# Nanobody mutants against a bacterial sensory transduction regulator

Target, a sensory transduction regulator from Rhodobacterales (possibly a single domain): MKYLSLVTAAALFALPGFAQAQNIVAKNATSIANFFDEEGVAFEVTTDDVGDPKIKVDYYGNDFSIYFYGCTDNTNCDAIQFFSGYQTDGGVRLSKVNEWNTENRFGRAYISEEGSARIEFDIYLGNDGMDPDDFAETLGIWSRIVQDFETLIDW

Starting nanobody, numbered sequentially along its chain: QVQLVESGGGSVQPGGSLRLSCVVSGYADSVKYVGWFRQVPGKGLEWVSGINRKKGKAYYADSVKGRFTISQDNAKNTVYLQMNSLKPEDTAMYYCAAATWGGTVDEEDYYWGKGTQVTVSS

This is the structural model for those sequences.
């Protein structure tokens, strides 16, 4: 059994295929944290003001937050939101933000009551979640709309 | 972690000038945004000015545009607020705040200094 154990360890498991990437779910932060860890990007898992999960991430130079929604007892959430906010001089008029919203299919932009510029992208994940390749594409879409929004607000 | 120390506050007459400093330490290279806020006792915080450290882009509240200038010296990890043409209504405790991630308006994610008093009176 010495060589049989060595053969099974060295031969069969020398290439353990990891084609079983976990779907992206909102149940907790784990699947998203694993996705970012595999991507080799900097991120931090934390909580928001009410104790729900929250992730802060630097995704290839695009810094933003991921909030979790639809939670029960601060877990078992069913949705996430990408969020970025900017404290600027308030030079962007509401009409320009509205125009941006009509010209862009993803994300929603607004000016807060306090005058900050904000952009959000809500994603319902339910129980089954999203394929990680689709999540990567979604992050790509988010990165492009944030870049366009930052240009609009002169960030 | 990230630590902020303000200095440069004091008393001046109307029309005078002060320069505030905010020295950033502890992972200073991770700080993406520095803002100045002020508070009159019994009032909420008011955003005054901020700087996007990546691009060096400066922003100002309407109440201070043309009178205040924010700047940075990255070699010293210091952000400055030059305050000219000071008015009595500029009297407040001034705080610097730093964000290490994008989304600079999420105040729960700011690191805060302890503040420096500015008093403008005859």
């Amino acid at each position: 059994m010495k060589y049989l154990s060595l053969v099974t360890a060295a031969a069969l498991f020398a290439l353990p295929g990891f084609a079983q990437a976990q779907n992206i779910v909102a149940k907790n932060a784990t699947s998203i944290a694993n996705f970012f860890d595999e991507e080799g990007v900097a991120f931090e898992v934390t909580t928001d003001d009410v104790g729900d999960p929250k992730i802060k991430v630097d995704y290839y130079g695009n810094d933003f937050s991921i909030y979790f929604y639809g939670c029960t007892d601060n877990t078992n959430c069913d949705a996430i939101q990408f969020f970025s906010g900017y404290q600027t001089d308030g030079g962007v008029r509401l009409s320009k933000v509205n125009e941006w919203n009509t010209e862009n299919r993803f994300g929603r932009a607004y000016i807060s009551e306090e005058g900050s510029a904000r952009i959000e992208f809500d994603i319902y994940l339910g129980n089954d979640g999203m394929d990680p390749d689709d999540f990567a594409e979604t992050l790509g879409i988010w990165s492009r709309i944030v870049q366009d929004f930052e240009t609009l607000i002169d960030w | 972690q990230v630590q902020l120390v303000e200095s440069g506050g004091g008393s001046v007459q109307p029309g005078g000038s002060l320069r505030l400093s905010c020295v950033v330490s502890g992972y200073a290279d991770s700080v993406k945004y520095v803002g100045w806020f002020r508070q009159v006792p019994g009032k909420g915080l008011e955003w005054v000015s901020g700087i996007n450290r990546k691009k060096g882009k400066a922003y100002y509240a309407d109440s201070v545009k043309g009178r205040f200038t924010i700047s940075q010296d990255n070699a010293k990890n210091t952000v400055y607020l030059q305050m000219n043409s000071l008015k009595p209504e500029d009297t407040a405790m001034y705080y610097c705040a730093a964000a290490t991630w994008g989304g600079t308006v999420d105040e729960e994610d700011y690191y805060w200094g302890k503040g420096t008093q500015v008093t403008v009176s005859s």

Every structure and outcome here was predicted, and nothing was measured.

## CDR3 and CDR2 along the target's Gly85 to Asp89

The first mutant had valine in place of Thr104 and isoleucine in place of Val105, both in CDR3. Thr104 had hydrogen-bonded backbone to backbone with the target's Gly85, while Val105 lay against Gly85, Tyr86, Gln87 and Ser116. With both mutations applied, predicted binding stayed about flat, and the starting nanobody remained the working design. Val104 kept the bond, which needs no particular side chain, and Ile105 additionally reached the target's Arg118.

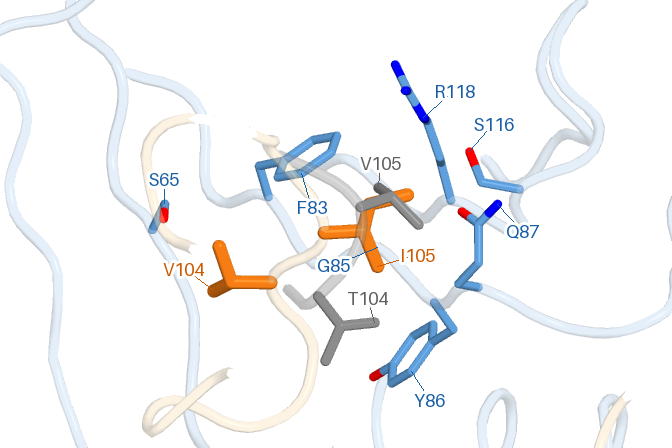
Valine at 104 and isoleucine at 105 near the target's Gly85, Tyr86 and Gln87, with old side chains gray, new ones orange and target residues blue. Dashes in these pictures mark polar contacts in a single prediction; the text goes by what most predictions agree on, which may be fewer bonds.

Next came leucine in place of Tyr59 in CDR2, with tyrosine in place of Thr104. Tyr59 had touched the target's Thr88, Asp89 and Trp155 and hydrogen-bonded to the Asp154 backbone. Introducing the pair gave no real shift in predicted binding, and it was dropped. Leu59 touched only the target's Gln87 and Asp89, while Tyr104 kept the Gly85 bond, hydrogen-bonded to Asp63 and met Tyr86 and Trp155. Gains at one position may have offset losses at the other.

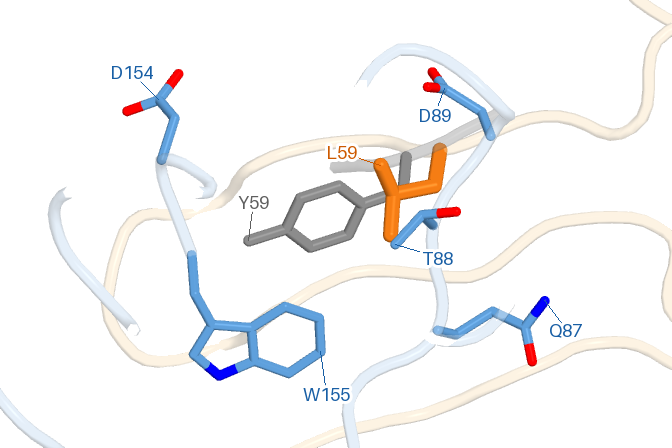
Leucine at 59 near the target's Gln87, Asp89 and Trp155.

Isoleucine in place of Val105, the residue lying along the target's Gly85 to Gln87, was then tried alone. It appeared to have little effect on predicted binding and was not kept. Ile105 covered the same stretch without touching Ser116, so the extra carbon seemed to add nothing useful.

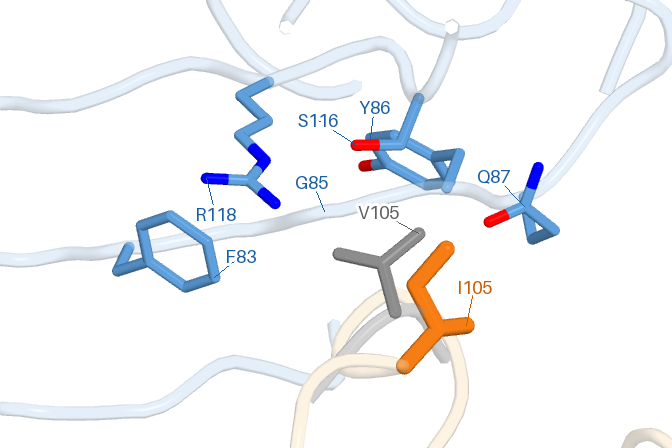
Isoleucine at 105 beside the target's Gly85, Tyr86 and Gln87.

Another mutant combined glycine in place of Asn52, a CDR2 residue grazing the target's Trp155, with isoleucine in place of Thr104, the partner of Gly85. Upon these mutations, the complex was predicted to form far less readily. No reliable pose emerged. Glycine may have loosened CDR2, but neither mutation was tested alone.

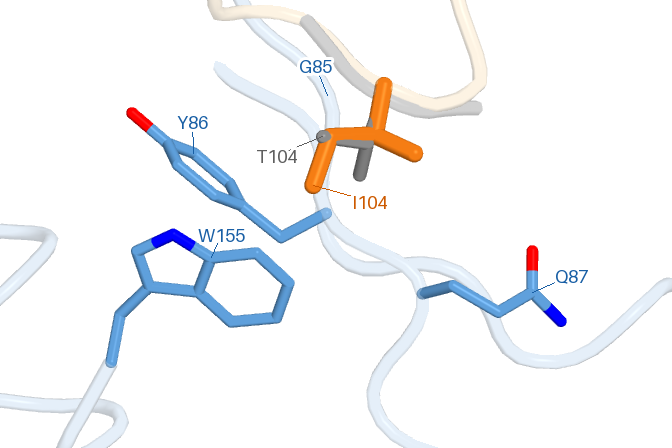
Isoleucine at 104 with the target's Gly85, Tyr86 and Trp155.

Tryptophan in place of Tyr59 changed the ring beside the target's Thr88, Asp89 and Trp155. With it applied, predicted binding went up, and this became the working design. Trp59 rested against Thr88 and Trp155 without the hydrogen bond to Asp154. Its broader ring may have covered the patch better, although binder Asp106 and Glu108 also lost polar contacts.

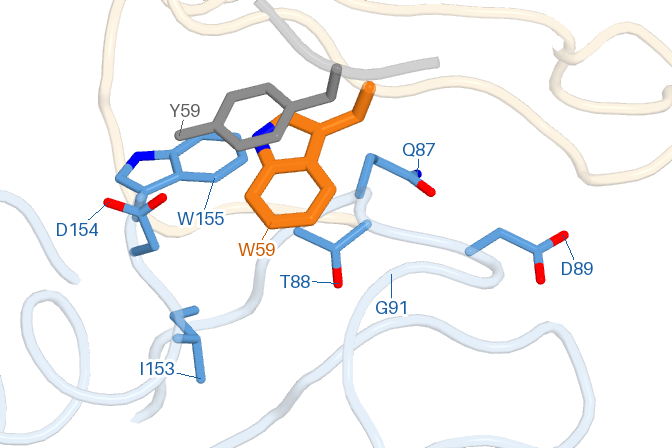
Tryptophan at 59 among the target's Thr88, Asp154 and Trp155.

Serine in place of Tyr33 was paired with threonine in place of Asp109. Tyr33, in CDR1, had leaned on the target's Gln87 and Trp155, and Asp109, in CDR3, had formed salt bridges with its Lys54 and Lys56. Introducing both brought a steep decline in predicted binding, with no dependable pose. Losing the ring, the charge or both could have been responsible.

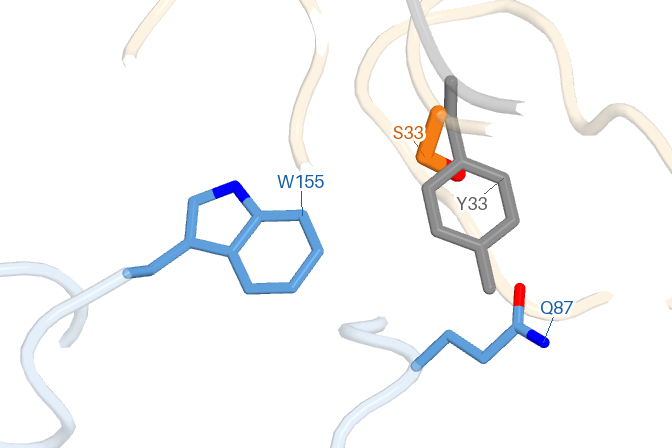
Serine at 33 with the target's Gln87 and Trp155.

Threonine in place of Trp59 altered the residue resting on the target's Thr88 and Trp155. It appeared to impair predicted binding severely, leaving no credible pose. Threonine was probably too short to cover a patch that tyrosine, tryptophan and, in a double mutant, leucine had all been able to reach in some way.

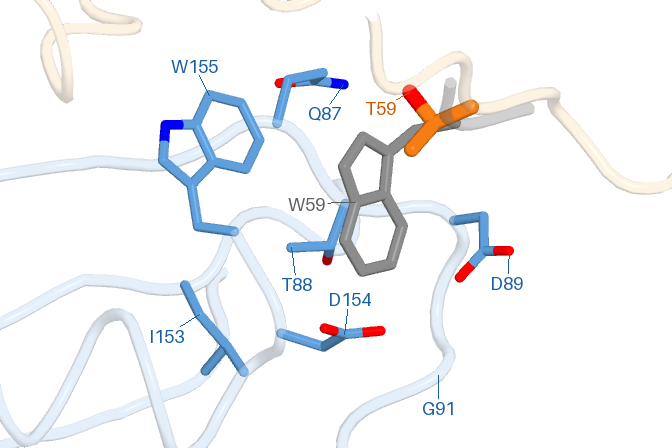
Threonine at 59 with the target's Thr88 and Trp155.

## CDR3 across the target's strands

Valine in place of Gly102 added a side chain where the binder's backbone hydrogen-bonded to the target's Asp63. Upon this mutation, the modelled complex formed far less readily. The bond survived, but Val102 pressed against Asp63, and binder Trp101 lost the target's Ala42. The loop may have needed glycine's small size or flexibility.

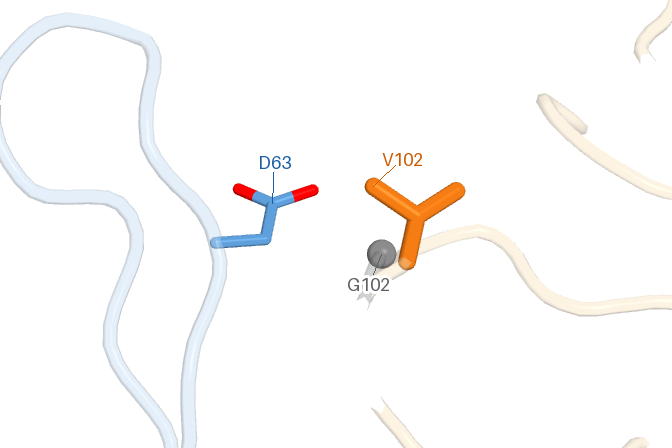
Valine at 102 beside the target's Asp63.

Glutamate in place of Trp101 replaced a ring spread over the target's Ala42, Phe43, Lys56, Val57 and Asp58. With it applied, predicted binding fell sharply. Glu101 sat near the like-charged Asp58, the pose shifted, and the backbone bonding to the target's Gly85 passed from binder residues 103 and 104 to 105. Lost nonpolar contact and charge repulsion probably both contributed.

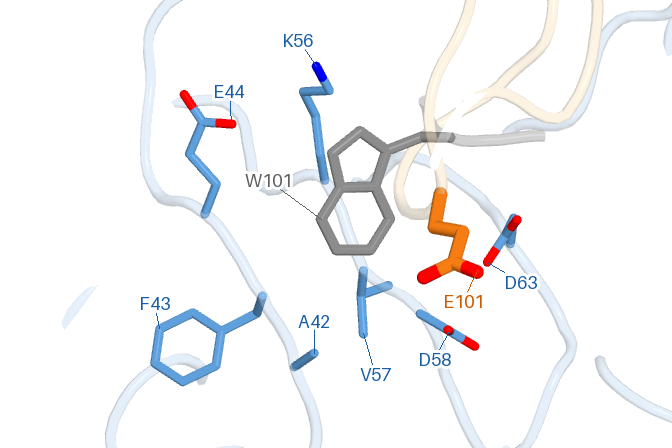
Glutamate at 101 with the target's Lys56, Val57 and Asp58.

Histidine in place of Thr104 revisited the backbone partner of the target's Gly85. Introducing it gave a large decline in predicted binding. His104 kept that bond and touched the target's Phe64. The contacts did not explain the result, nor did size alone, since tyrosine had been tolerated in a double mutant.

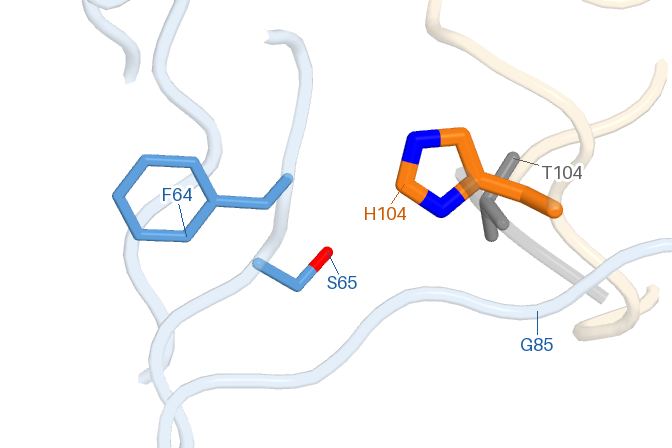
Histidine at 104 near the target's Phe64, Ser65 and Gly85.

Valine in place of Asp106 changed a residue that bridged to the target's Lys54 but lay near its acidic Asp49. The mutation appeared to impair predicted binding. Val106 took over the contact with the target's Phe83 from binder Val105. The salt bridge was apparently worth more than this contact and the relief from Asp49.

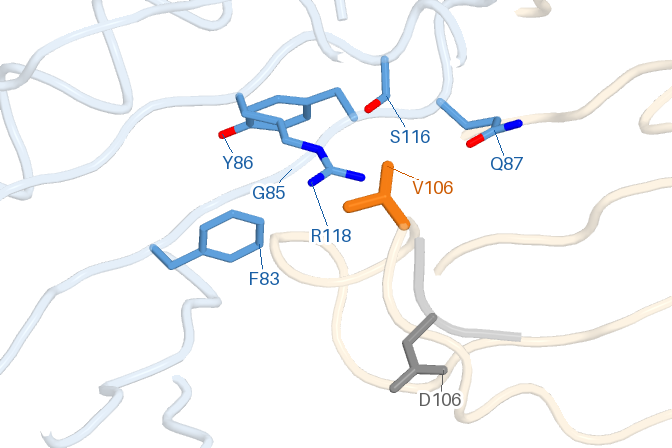
Valine at 106 near the target's Phe83, with the old binder laid onto the new pose.

## CDR1, CDR3 and CDR2 around the target's Trp155

The Trp59 working design next received histidine in place of Tyr33 and methionine in place of Val34. Tyr33 had touched the target's Gln87 and Trp155, whereas Val34 had no lasting target contact. Upon these mutations, the complex was predicted to form more readily, and both were carried forward. His33 touched only Trp155, and Met34 made no steady contact. Binder Trp101 gained a hydrogen bond to the target's Glu44, and binder Asp106 regained one to Tyr67. The pair may have repositioned CDR3 indirectly, but neither could be credited alone.

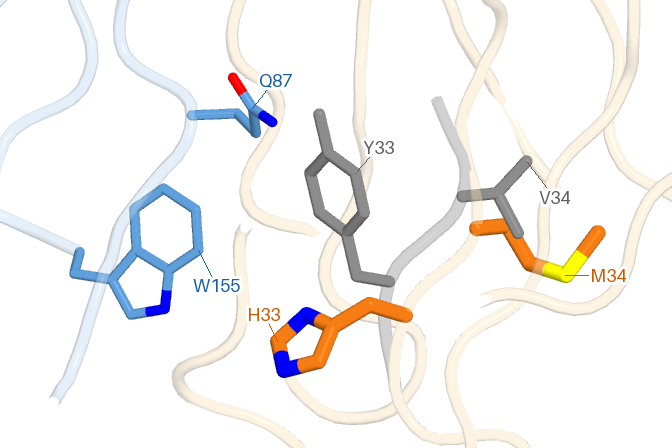
Histidine at 33 and methionine at 34, with the target's Gln87 and Trp155.

Proline in place of Val105 altered the side chain nestled against the target's Phe83, Gly85, Tyr86 and Gln87. With it applied, predicted binding went far down. Pro105 only brushed Gly85 and Gln87, and binder Trp101 lost its bond to Glu44. Proline's constrained backbone probably suited the loop less well than valine or isoleucine.

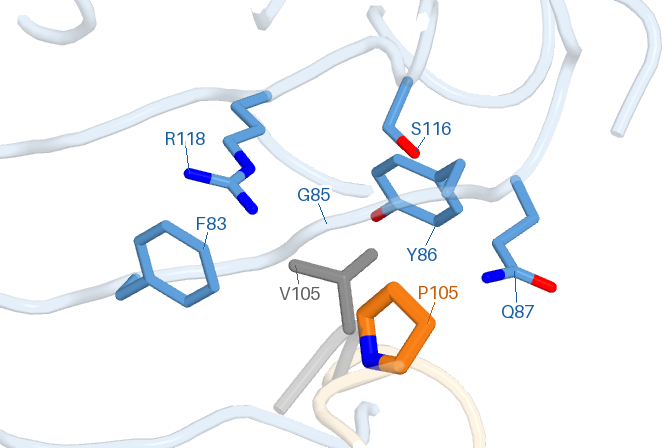
Proline at 105 near the target's Phe83, Gly85 and Gln87.

Glutamate in place of Lys55 came with aspartate in place of Gly103. Lys55, in CDR2, had skimmed the target's Trp155, and Gly103 had bonded backbone to backbone with its Gly85. Introducing both gave a large decline in predicted binding and no trustworthy pose. Crowding at 103 or added negative charge near an acidic surface were plausible causes, left unseparated.

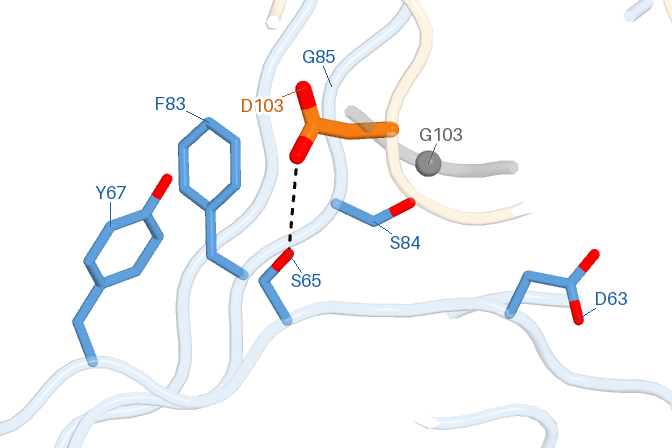
Aspartate at 103 with the target's Asp63, Ser65 and Gly85.

Asparagine in place of Trp101 exchanged the ring that now covered the target's Ala42 to Glu44 and Lys56 to Asp58. It appeared to impair predicted binding greatly, and no convincing pose was found. Since asparagine is neutral, the setback with glutamate had probably reflected loss of the ring as well as charge.

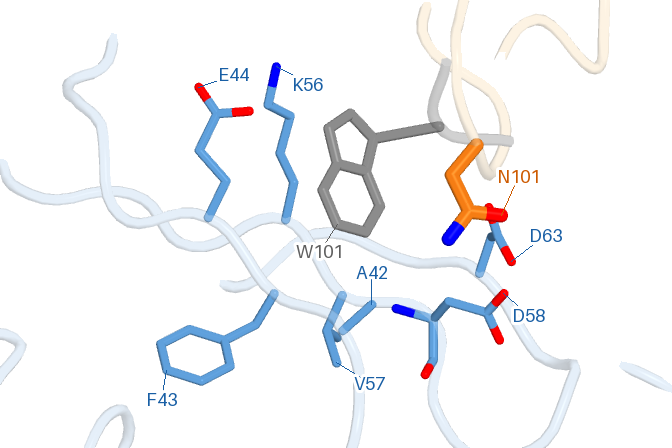
Asparagine at 101 near the target's Ala42, Glu44 and Lys56, with the mutant laid onto the earlier design's pose.

Asparagine in place of Gly102 put a polar side chain on the residue bonded to the target's Asp63. Upon this mutation, the modelled complex formed far less readily. Asn102 added hydrogen bonds to the target's Glu150 and Trp155, but binder Lys32 lost its salt bridge to Asp58, and Trp101 again lost Ala42. As with valine, a side chain here seemed to disturb its neighbors.

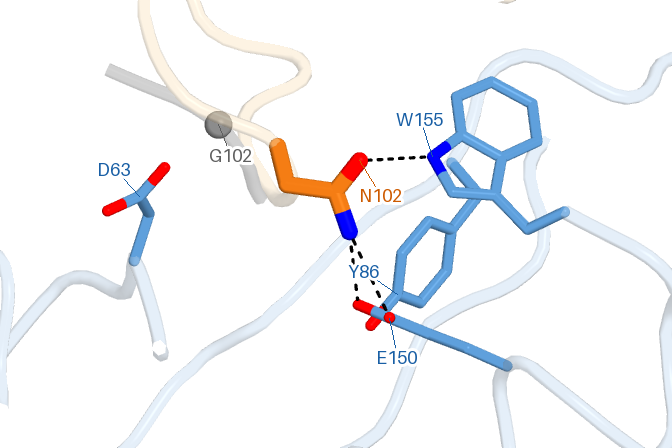
Asparagine at 102 among the target's Asp63, Glu150 and Trp155.

Tyrosine in place of Trp59 restored the original residue where tryptophan touched the target's Thr88, Ile153 and Trp155. With it applied, predicted binding went up, and it was kept. Tyr59 held Thr88 and Trp155, while binder Lys57 gained a hydrogen bond to the Asp154 backbone and contact with Trp155, which His33 lost. Tryptophan had won earlier, so the preferred ring may have depended on residues 33 and 34.

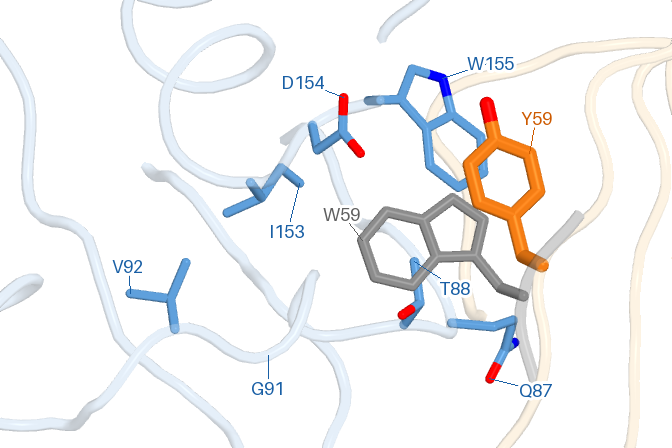
Tyrosine at 59 beside the target's Thr88, Asp154 and Trp155.

## What this target wants from a binder

The best design differed from the start only by His33 and Met34, yet was predicted to bind far better, in a confidently modelled pose.

Final nanobody: QVQLVESGGGSVQPGGSLRLSCVVSGYADSVKHMGWFRQVPGKGLEWVSGINRKKGKAYYADSVKGRFTISQDNAKNTVYLQMNSLKPEDTAMYYCAAATWGGTVDEEDYYWGKGTQVTVSS

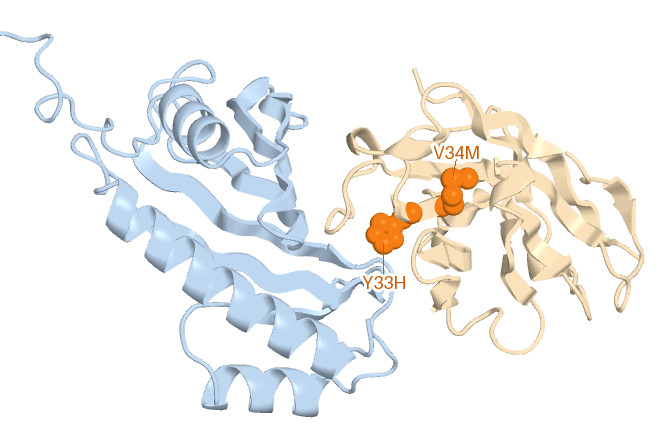
The whole final complex, with the target pale blue, the binder pale orange and side chains that differ from the start as orange spheres.

The predictions favored an interface carried by CDR3: tryptophan at 101 over the target's Ala42 to Glu44 and Lys56 to Asp58, glycine at 102 against Asp63, and backbone bonds from Gly103 and Thr104 to Gly85. Valine or isoleucine suited 105, along the target's Gly85 to Gln87. Aspartate was favored at 106, facing Lys54.

Outside CDR3, the predictions favored an aromatic ring at 59 against the target's Thr88 and Trp155, with tyrosine preferred once His33 and Met34 were present. The best design also retained salt bridges that were never tested singly: binder Lys32 to Asp58 and Asp63, Lys57 to Asp154, and Asp109 to Lys54 and Lys56.

The mutations to avoid, by these predictions, were smaller polar residues at 101, side chains at 102, histidine at 104, proline at 105, valine at 106 and threonine at 59. New contacts alone were a poor guide when neighboring residues lost theirs.